Designing a minibinder against a SUKH-4 family immunity protein

The target, a SUKH-4 family immunity protein from Micrococcaceae (possibly one domain of it): MNDDQIAEGLAPLVPIGLEDIPLDGNWLEPPFNNDESGRAVIFNDGDFQFVAVNRSTGAVYCVCEDDESLMASSLAQLVDIATVWGAIDRDSVGPEDDDADFAKVAIDFEQRLKKIDPAAARPNEFWSLYAEELSNSS

The starting binder, 79 residues in three helices: SEDEELVEEMEEVLEEVKEEFKEYVRDGKGSKEDLIEYVEEKYDEVREAQKKVTSFESFFKIFKILFIIFMILRPLRRR

Folding the sequences together gives this model.
């Protein structure tokens, strides 16, 4: 995948949808720099965290030091996951919510995640960790 | 509001955690064990703040902070 293909894949999330991804830093614009593996860096948070796209497969990874997790198997799947999460996050606001709603939100999100991208739903991958932390917040 | 003040405070906590992490990784300052203990204390602080918020919106803002701190802990706890 070249830089134009990557930018096109992310376009459905620009600009508001990218904020739904639970990262705190800068989403980058083409031309994208490459990491040590030749992957396109599309987000960074200083020197310690970045998001990289495998140009051969389209898989998206979140990297912090020597720890990395799969965010999505493709940009299209990342768009779908971020869109699902964004809809849950924005539509779940209300004063009548109780503690059971957070656990239910986590279960629902995890089920949708598995449908969109089974690989990203495996233990210790980015969104699985996010859902696990959410279920533990009750 | 109280929620907004808590969110702002926890955003500051996150920035402090990121700076300590950067100083360790980039500059080799301090010990790994001391950094883990520090970051774990801040994780607990953010989690306590999360329990105090009253809106779903504020809950998820603080939850995002909590998750980022958790993700910083992962490479530290790996050998």
């Amino acid at each position: 995948m070249n830089d134009d293909q990557i930018a096109e894949g992310l376009a459905p999330l620009v600009p508001i949808g990218l904020e739904d991804i639970p990262l705190d830093g800068n989403w980058l614009e083409p031309p994208f720099n490459n990491d040590e593996s030749g992957r396109a860096v599309i987000f960074n948070d200083g020197d310690f965290q970045f998001v990289a796209v495998n140009r051969s497969t389209g898989a998206v990874y979140c990297v912090c030091e020597d720890d990395e997790s799969l965010m999505a198997s493709s940009l299209a799947q990342l768009v779908d996951i971020a869109t699902v999460w964004g809809a849950i996050d924005r539509d779940s606001v209300g004063p009548e919510d109780d503690d059971a709603d957070f656990a239910k939100v986590a279960i629902d999100f995890e089920q949708r995640l598995k449908k969109i991208d089974p690989a990203a739903a495996r233990p210790n991958e980015f969104w699985s960790l996010y859902a696990e932390e959410l279920s533990n917040s009750s | 509001s109280e929620d907004e003040e808590l969110v702002e405070e926890m955003e500051e906590v996150l920035e402090e955690v990121k700076e300590e992490f950067k100083e360790y990784v980039r500059d080799g300052k301090g010990s790994k064990e001391d950094l883990i203990e520090y970051v774990e204390e801040k994780y607990d602080e953010v989690r306590e703040a999360q329990k105090k918020v009253t809106s779903f919106e504020s809950f998820f803002k603080i939850f995002k902070i909590l998750f980022i701190i958790f993700m910083i802990l992962r490479p530290l706890r790996r050998r």

The site on the target includes a largely hydrophobic stretch (Pro22, Trp85, Phe102, Phe126, Leu129, Tyr130, Leu134) and an acidic flank around Phe48 (Asp24, Asp45, Asp47, Glu65, Asp67). The binder lays its third helix across it, with the first and second helices touching the edges. Every structure here is computed rather than measured, as is every verdict on whether a change raises, lowers or preserves binding. Each round mutates the best design so far and is compared with it.

1. Q: Binder Lys18 forms salt bridges with target Asp24 and Asp45, Phe59 rests on target Phe102 and Ser137, and Phe70 lies against target Leu129 and Glu133. What do Lys18Leu, Phe59Trp and Phe70Tyr do together? A: Computed binding goes down sharply, and the model can no longer place the binder reliably. Lost charge pairing or crowding by larger rings could be responsible, but the three mutations cannot be separated.

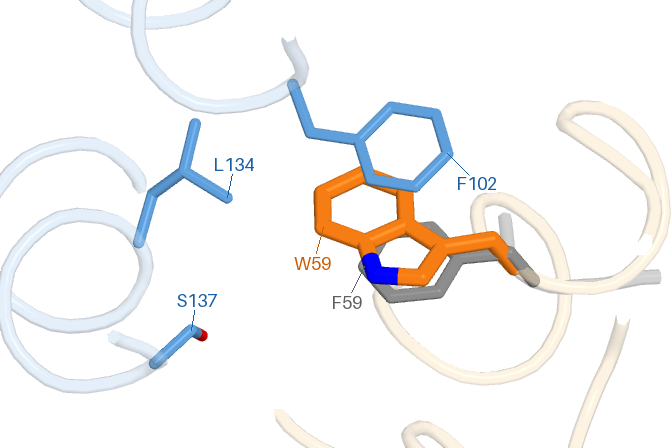
Phe59Trp near target Phe102, Leu134 and Ser137, with the old side chain gray, the new one orange and target residues blue. Each close-up shows one of several predicted models, with close polar atoms joined by dashes; the text goes by what most predictions agree on, which may be fewer bonds.

2. Q: In the third helix, binder Phe63 sits against target Tyr130, Glu133 and Leu134. How does Phe63Tyr fare? A: Predicted affinity falls. The tyrosine keeps those neighbours and hydrogen-bonds to the backbone of Tyr130 and Leu134, while binder Met71 loses target Leu129. The new bonds may not repay the cost of burying a hydroxyl.

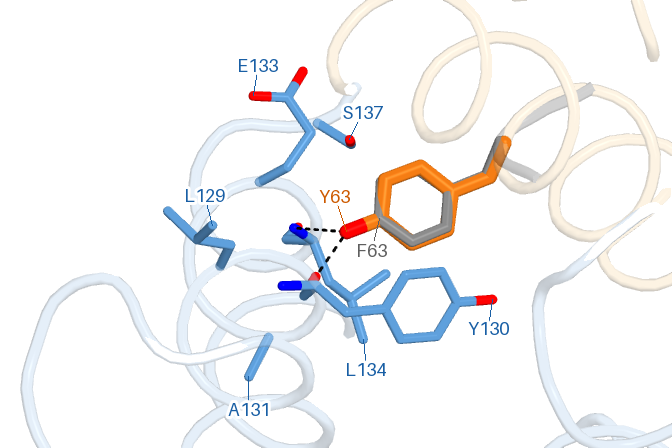
Phe63Tyr among target Tyr130, Glu133 and Leu134.

3. Q: Binder Lys18 pairs with two target aspartates, Phe60 touches target Trp85, Phe102 and Leu134, and Lys64 lies along target Pro22 and hydrogen-bonds to the Leu23 backbone. What follows from Lys18Met, Phe60Val and Lys64Met? A: The modelled interaction gets weaker. Met18 only grazes the aspartates, Val60 meets Trp85 and Asp89, and Met64 meets Asp20, Pro22 and Tyr130 without the hydrogen bond. Losing either the polar links or the ring could contribute.

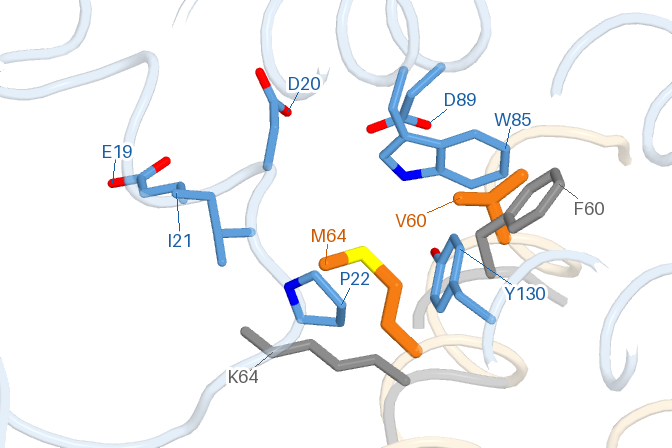
Lys64Met and Phe60Val with target Asp20, Pro22, Trp85, Asp89 and Tyr130.

4. Q: Binder Met71, in the third helix, touches target Leu129. What does Met71Lys change? A: Computed binding holds about level, so the mutation is not kept. The lysine hydrogen-bonds to target Gln49, and several salt bridges from the first helix rearrange. A polar contact apparently can stand in for the hydrophobic one here.

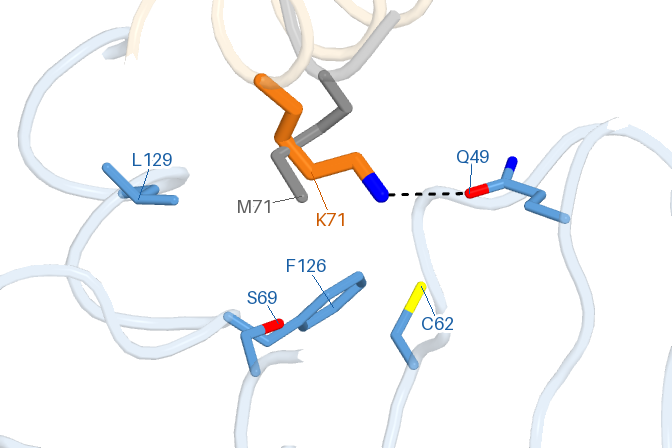
Met71Lys with target Gln49, Phe126 and Leu129.

5. Q: Binder Phe67, midway along the third helix, is surrounded by target Pro22, Phe126, Leu129 and Tyr130. What is the effect of Phe67Ile? A: The design is predicted to bind much worse. Isoleucine contacts only Tyr130 and Glu133, and binder Lys64 loses its backbone hydrogen bond. A shorter, branched side chain probably cannot fill the space the ring occupied.

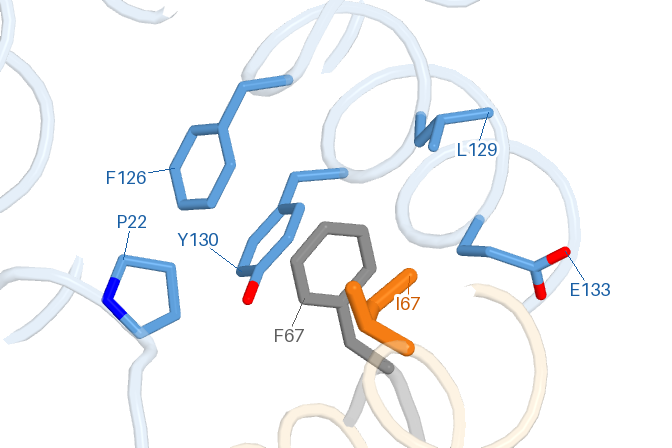
Phe67Ile among target Pro22, Phe126, Leu129, Tyr130 and Glu133.

6. Q: From the first helix, binder Lys18 reaches target Asp24, Asp45 and Phe48. What does Lys18Met do alone? A: Predicted affinity falls. Methionine just brushes Asp45, and although binder Lys22 picks up a salt bridge there, Arg26 loses its own to target Asp47. Since methionine is similar in length to lysine, the missing charge is the likely cause.

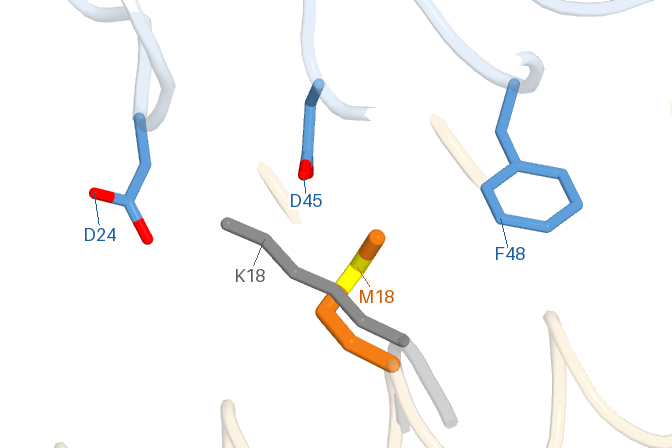
Lys18Met beside target Asp24, Asp45 and Phe48.

7. Q: Binder Phe67 nestles among target Pro22, Phe126, Leu129 and Tyr130. How does Phe67Leu compare? A: The modelled interaction gets far weaker, with no dependable placement of the binder. Leucine and isoleucine are both hydrophobic, so the results suggest that this pocket needs the size and flat shape of a ring.

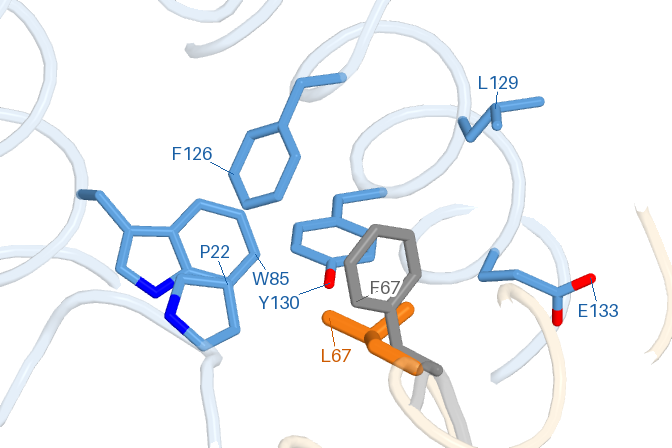
Phe67Leu with target Pro22, Phe126, Leu129 and Tyr130.

8. Q: Binder Gln50, in the second helix, lightly touches target Ser137. What comes of Gln50Glu? A: Computed binding goes up, and this becomes the best design so far. Glutamate hydrogen-bonds to Ser137, and binder Phe60 gains contact with target Asp89. A carboxylate is a strong hydrogen-bond acceptor, which may explain the gain.

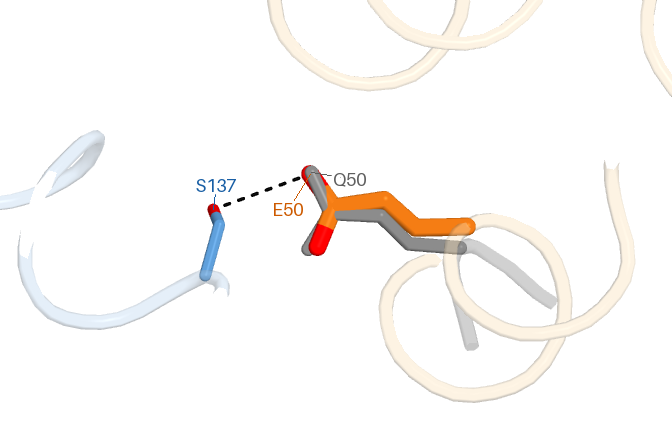
Gln50Glu next to target Ser137.

9. Q: Binder Lys64 runs along target Pro22, Leu23 and Asp24, hydrogen-bonding to the Leu23 backbone. What happens with Lys64His? A: The design is predicted to bind worse. Histidine keeps Pro22 and hydrogen-bonds to target Tyr130, but gives up Leu23 and Asp24. This acidic loop seems to favor lysine's reach and positive charge.

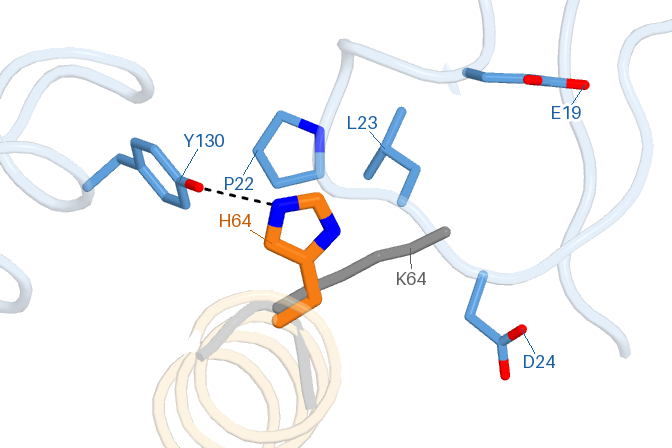
Lys64His with target Pro22, Leu23, Asp24 and Tyr130.

10. Q: Binder Leu14 touches target Asp24, Thr54 in a loop skims target Pro95 and Glu96, and Phe67 occupies its pocket. What do Leu14Tyr, Thr54Tyr and Phe67Leu yield? A: Predicted affinity falls steeply, and the binder's position becomes uncertain. Phe67Leu did the same alone, so little can be learned about the two tyrosines.

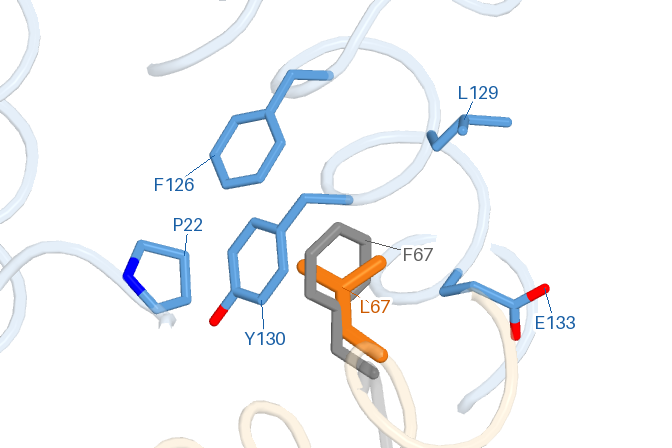
Phe67Leu near target Pro22, Phe126, Leu129 and Tyr130.

11. Q: Binder Leu14 contacts target Asp24, Phe60 contacts target Trp85, Asp89 and Phe102, and Phe70 contacts target Leu129 and Glu133. How do Leu14Met, Phe60Trp and Phe70Tyr fare? A: Computed binding goes down. Met14 stays on Asp24, Trp60 keeps Trp85 but shifts to Arg90 and Leu134, and Tyr70 makes only glancing contact. The larger rings may fit less well, though neither is tested alone.

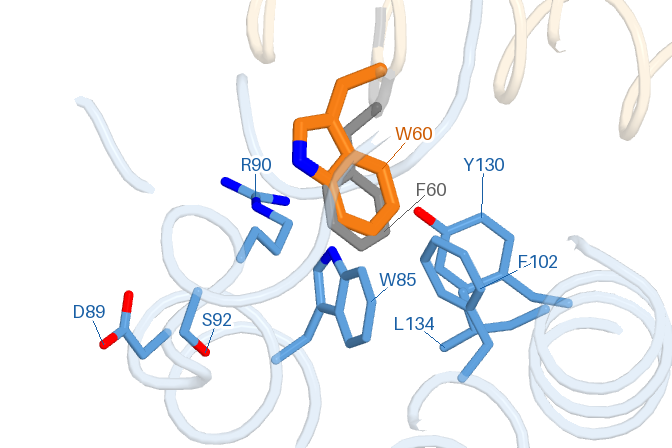
Phe60Trp among target Trp85, Asp89, Arg90, Phe102 and Leu134.

12. Q: Late in the third helix, binder Pro75 rests on target Asp67. What does Pro75Ile do? A: The modelled interaction gets stronger, and the mutation is carried forward. Isoleucine covers target Cys64 as well as Asp67, and binder Arg26 gains a salt bridge to target Glu65, although Glu50 loses its hydrogen bond. Added hydrophobic contact and the removal of a helix-disrupting proline could both help.

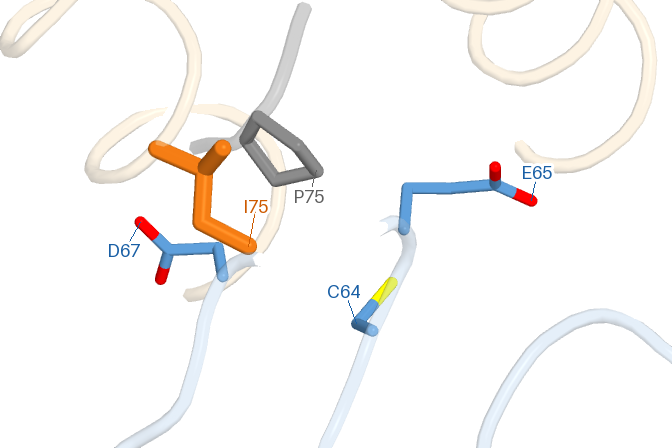
Pro75Ile with target Cys64, Glu65 and Asp67.

13. Q: Binder Val53 skims target Pro95, Lys64 now forms a salt bridge with target Asp24 alongside its backbone bond, and Ile68 touches target Asp24 and Phe48. What results from Val53Ile, Lys64Ser and Ile68Tyr? A: Predicted affinity falls a long way. Ile53 remains marginal, Ser64 has no lasting contact, and Tyr68 adds hydrogen bonds to the target's Asp24 backbone and Gln49. Losing the lysine is a plausible cause, given round 9, but the tyrosine may also contribute.

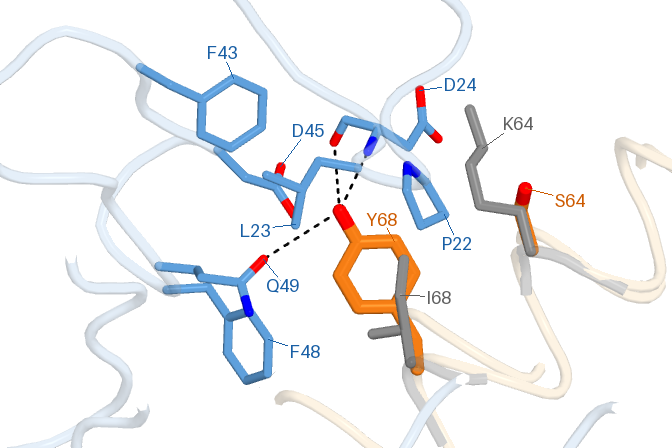
Ile68Tyr and Lys64Ser with target Leu23, Asp24, Phe48 and Gln49.

14. Q: Binder Leu66, in the third helix, leans on target Glu133. What about Leu66His? A: Computed binding is essentially unchanged, and leucine stays. Histidine hydrogen-bonds to Glu133, while binder Arg47 loses its salt bridge to the same residue. One polar partner may simply replace another.

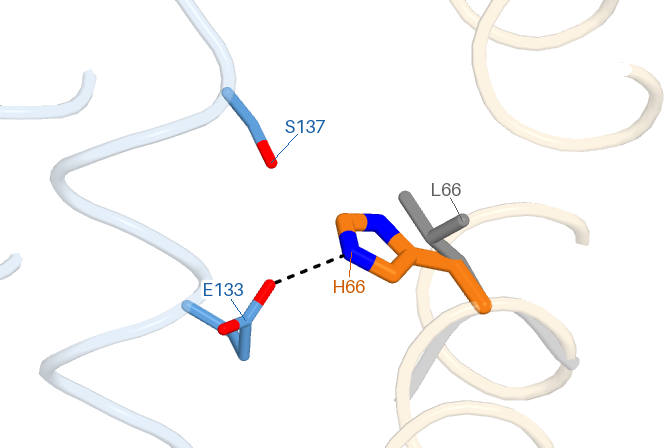
Leu66His beside target Glu133 and Ser137.

15. Q: Binder Leu14 now only grazes target Asp24, Phe56 lies on target Val93 and Gly94, and Phe60 on target Trp85. What do Leu14Ala, Phe56Leu and Phe60Ile bring? A: The design is predicted to bind worse. Ala14 and Ile60 make no consistent contact, Leu56 moves to target Asp91, and binder Lys18 and Lys64 each lose a polar link. Shrinking three side chains together probably loosens the fit.

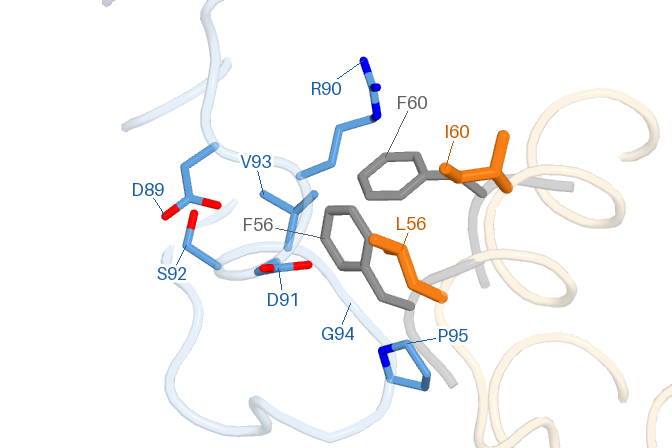
Phe56Leu and Phe60Ile near target Asp91, Val93 and Gly94.

16. Q: At the end of the third helix, binder Arg78 forms a salt bridge with target Asp67. What is the effect of Arg78Leu? A: Predicted affinity stays about the same, and arginine is retained. Leucine merely brushes target Asn124. The lost bridge lies at the rim, where water likely weakens its contribution.

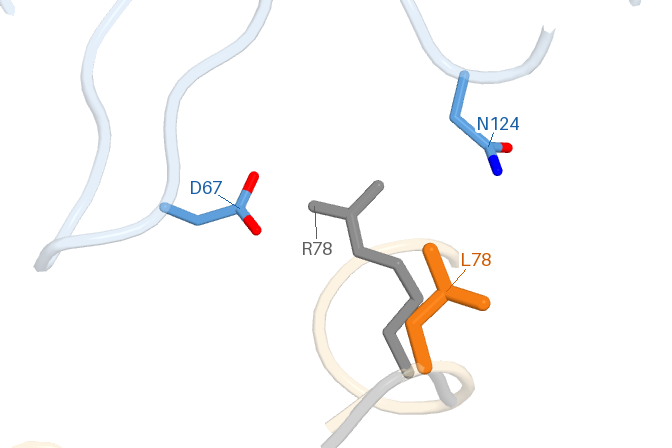
Arg78Leu with target Asp67 and Asn124.

17. Q: Binder Val53, in the loop before the third helix, has faint contact with target Pro95. What does Val53Thr do? A: The modelled interaction hardly changes, so valine remains. Threonine makes no steady contact, suggesting that there is little to lose at this position.

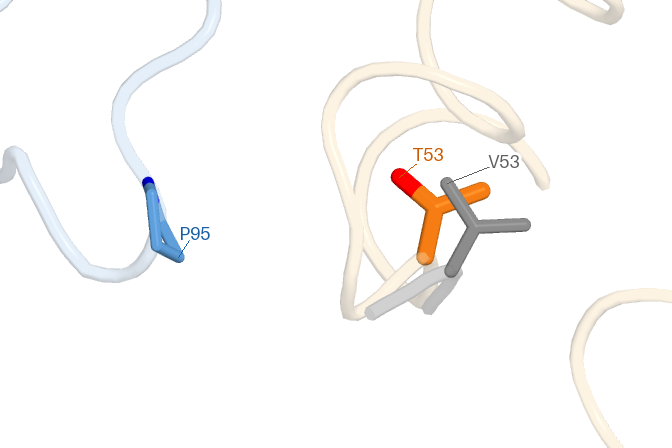
Val53Thr near target Pro95.

18. Q: Binder Glu20 has no regular target contact, Phe56 lies on target Val93 and Gly94, and Arg74 engages target Asn124, Leu129 and Glu132. How do Glu20Arg, Phe56Ser and Arg74His fare? A: Computed binding goes up, and all three are kept. Arg20 stays off the interface, and the Ser56 backbone hydrogen-bonds to target Glu96. His74 gives up the Glu132 salt bridge but keeps the Asn124 hydrogen bond and nestles against Asn124 and Leu129. Closer fit or less negative charge facing an acidic target may help, but no single mutation can be credited.

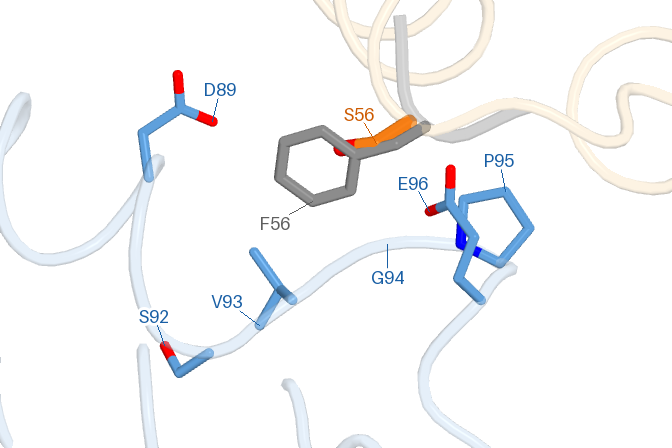
Phe56Ser along target Val93, Gly94, Pro95 and Glu96.

19. Q: Early in the third helix, binder Phe59 sits against target Pro95 and Phe102. What follows from Phe59Leu? A: Predicted affinity falls. Leucine keeps both neighbours and adds Gly94, but binder Phe63 shifts off target Tyr130 and Glu133, and Lys64 loses its backbone bond. The ring may help seat the whole helix.

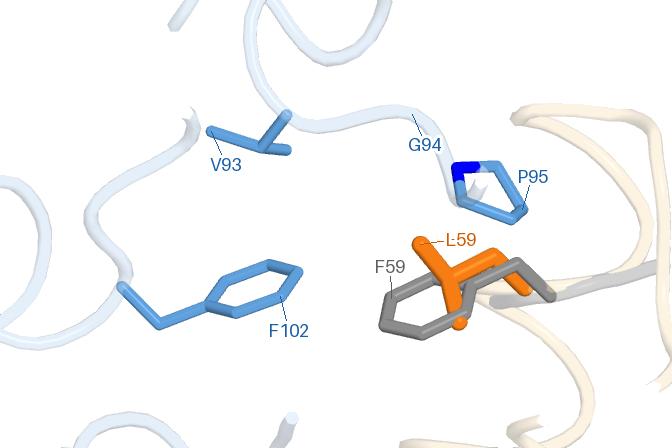
Phe59Leu with target Gly94, Pro95 and Phe102.

The best design overall comes from round 18 and carries Glu20Arg, Gln50Glu, Phe56Ser, Arg74His and Pro75Ile. It is predicted to bind far better than the start, with a confidently modelled interface.

Its sequence: SEDEELVEEMEEVLEEVKERFKEYVRDGKGSKEDLIEYVEEKYDEVREAEKKVTSSESFFKIFKILFIIFMILHILRRR

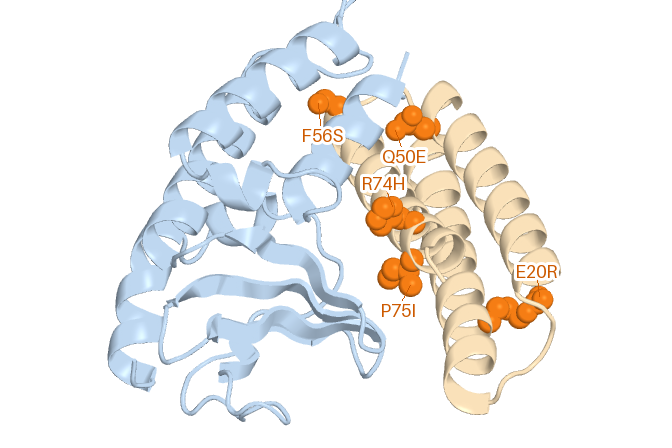
The final complex, with the target pale blue, the binder pale orange and side chains that differ from the start as orange spheres.

What does this target want from a binder? The predictions favor a row of phenylalanines on the third helix: above all Phe67, in the pocket of target Pro22, Phe126, Leu129 and Tyr130, then Phe63 against target Tyr130 and Leu134, and Phe59 against target Phe102. Binder Phe60 and Phe70 also seem worth keeping, though they were changed only in combinations.

On the acidic flank, the predictions favor long, positive side chains: binder Lys18 for target Asp24 and Asp45, and binder Lys64 for target Asp24 and the Leu23 backbone. They also prefer isoleucine to proline at binder position 75, beside target Cys64, and glutamate at 50, although its bond to target Ser137 is absent from the final model. Arg20, Ser56 and His74 are supported only as a set, while binder positions 53, 66, 71 and 78 each tolerate the one mutation tested there alone.

The predictions argue against aliphatic replacements for binder Phe59 or Phe67, a hydroxyl on Phe63, and removing the charge at 18 or 64. A new hydrogen bond is not enough reason to make a change, since several appear in designs with weaker computed binding.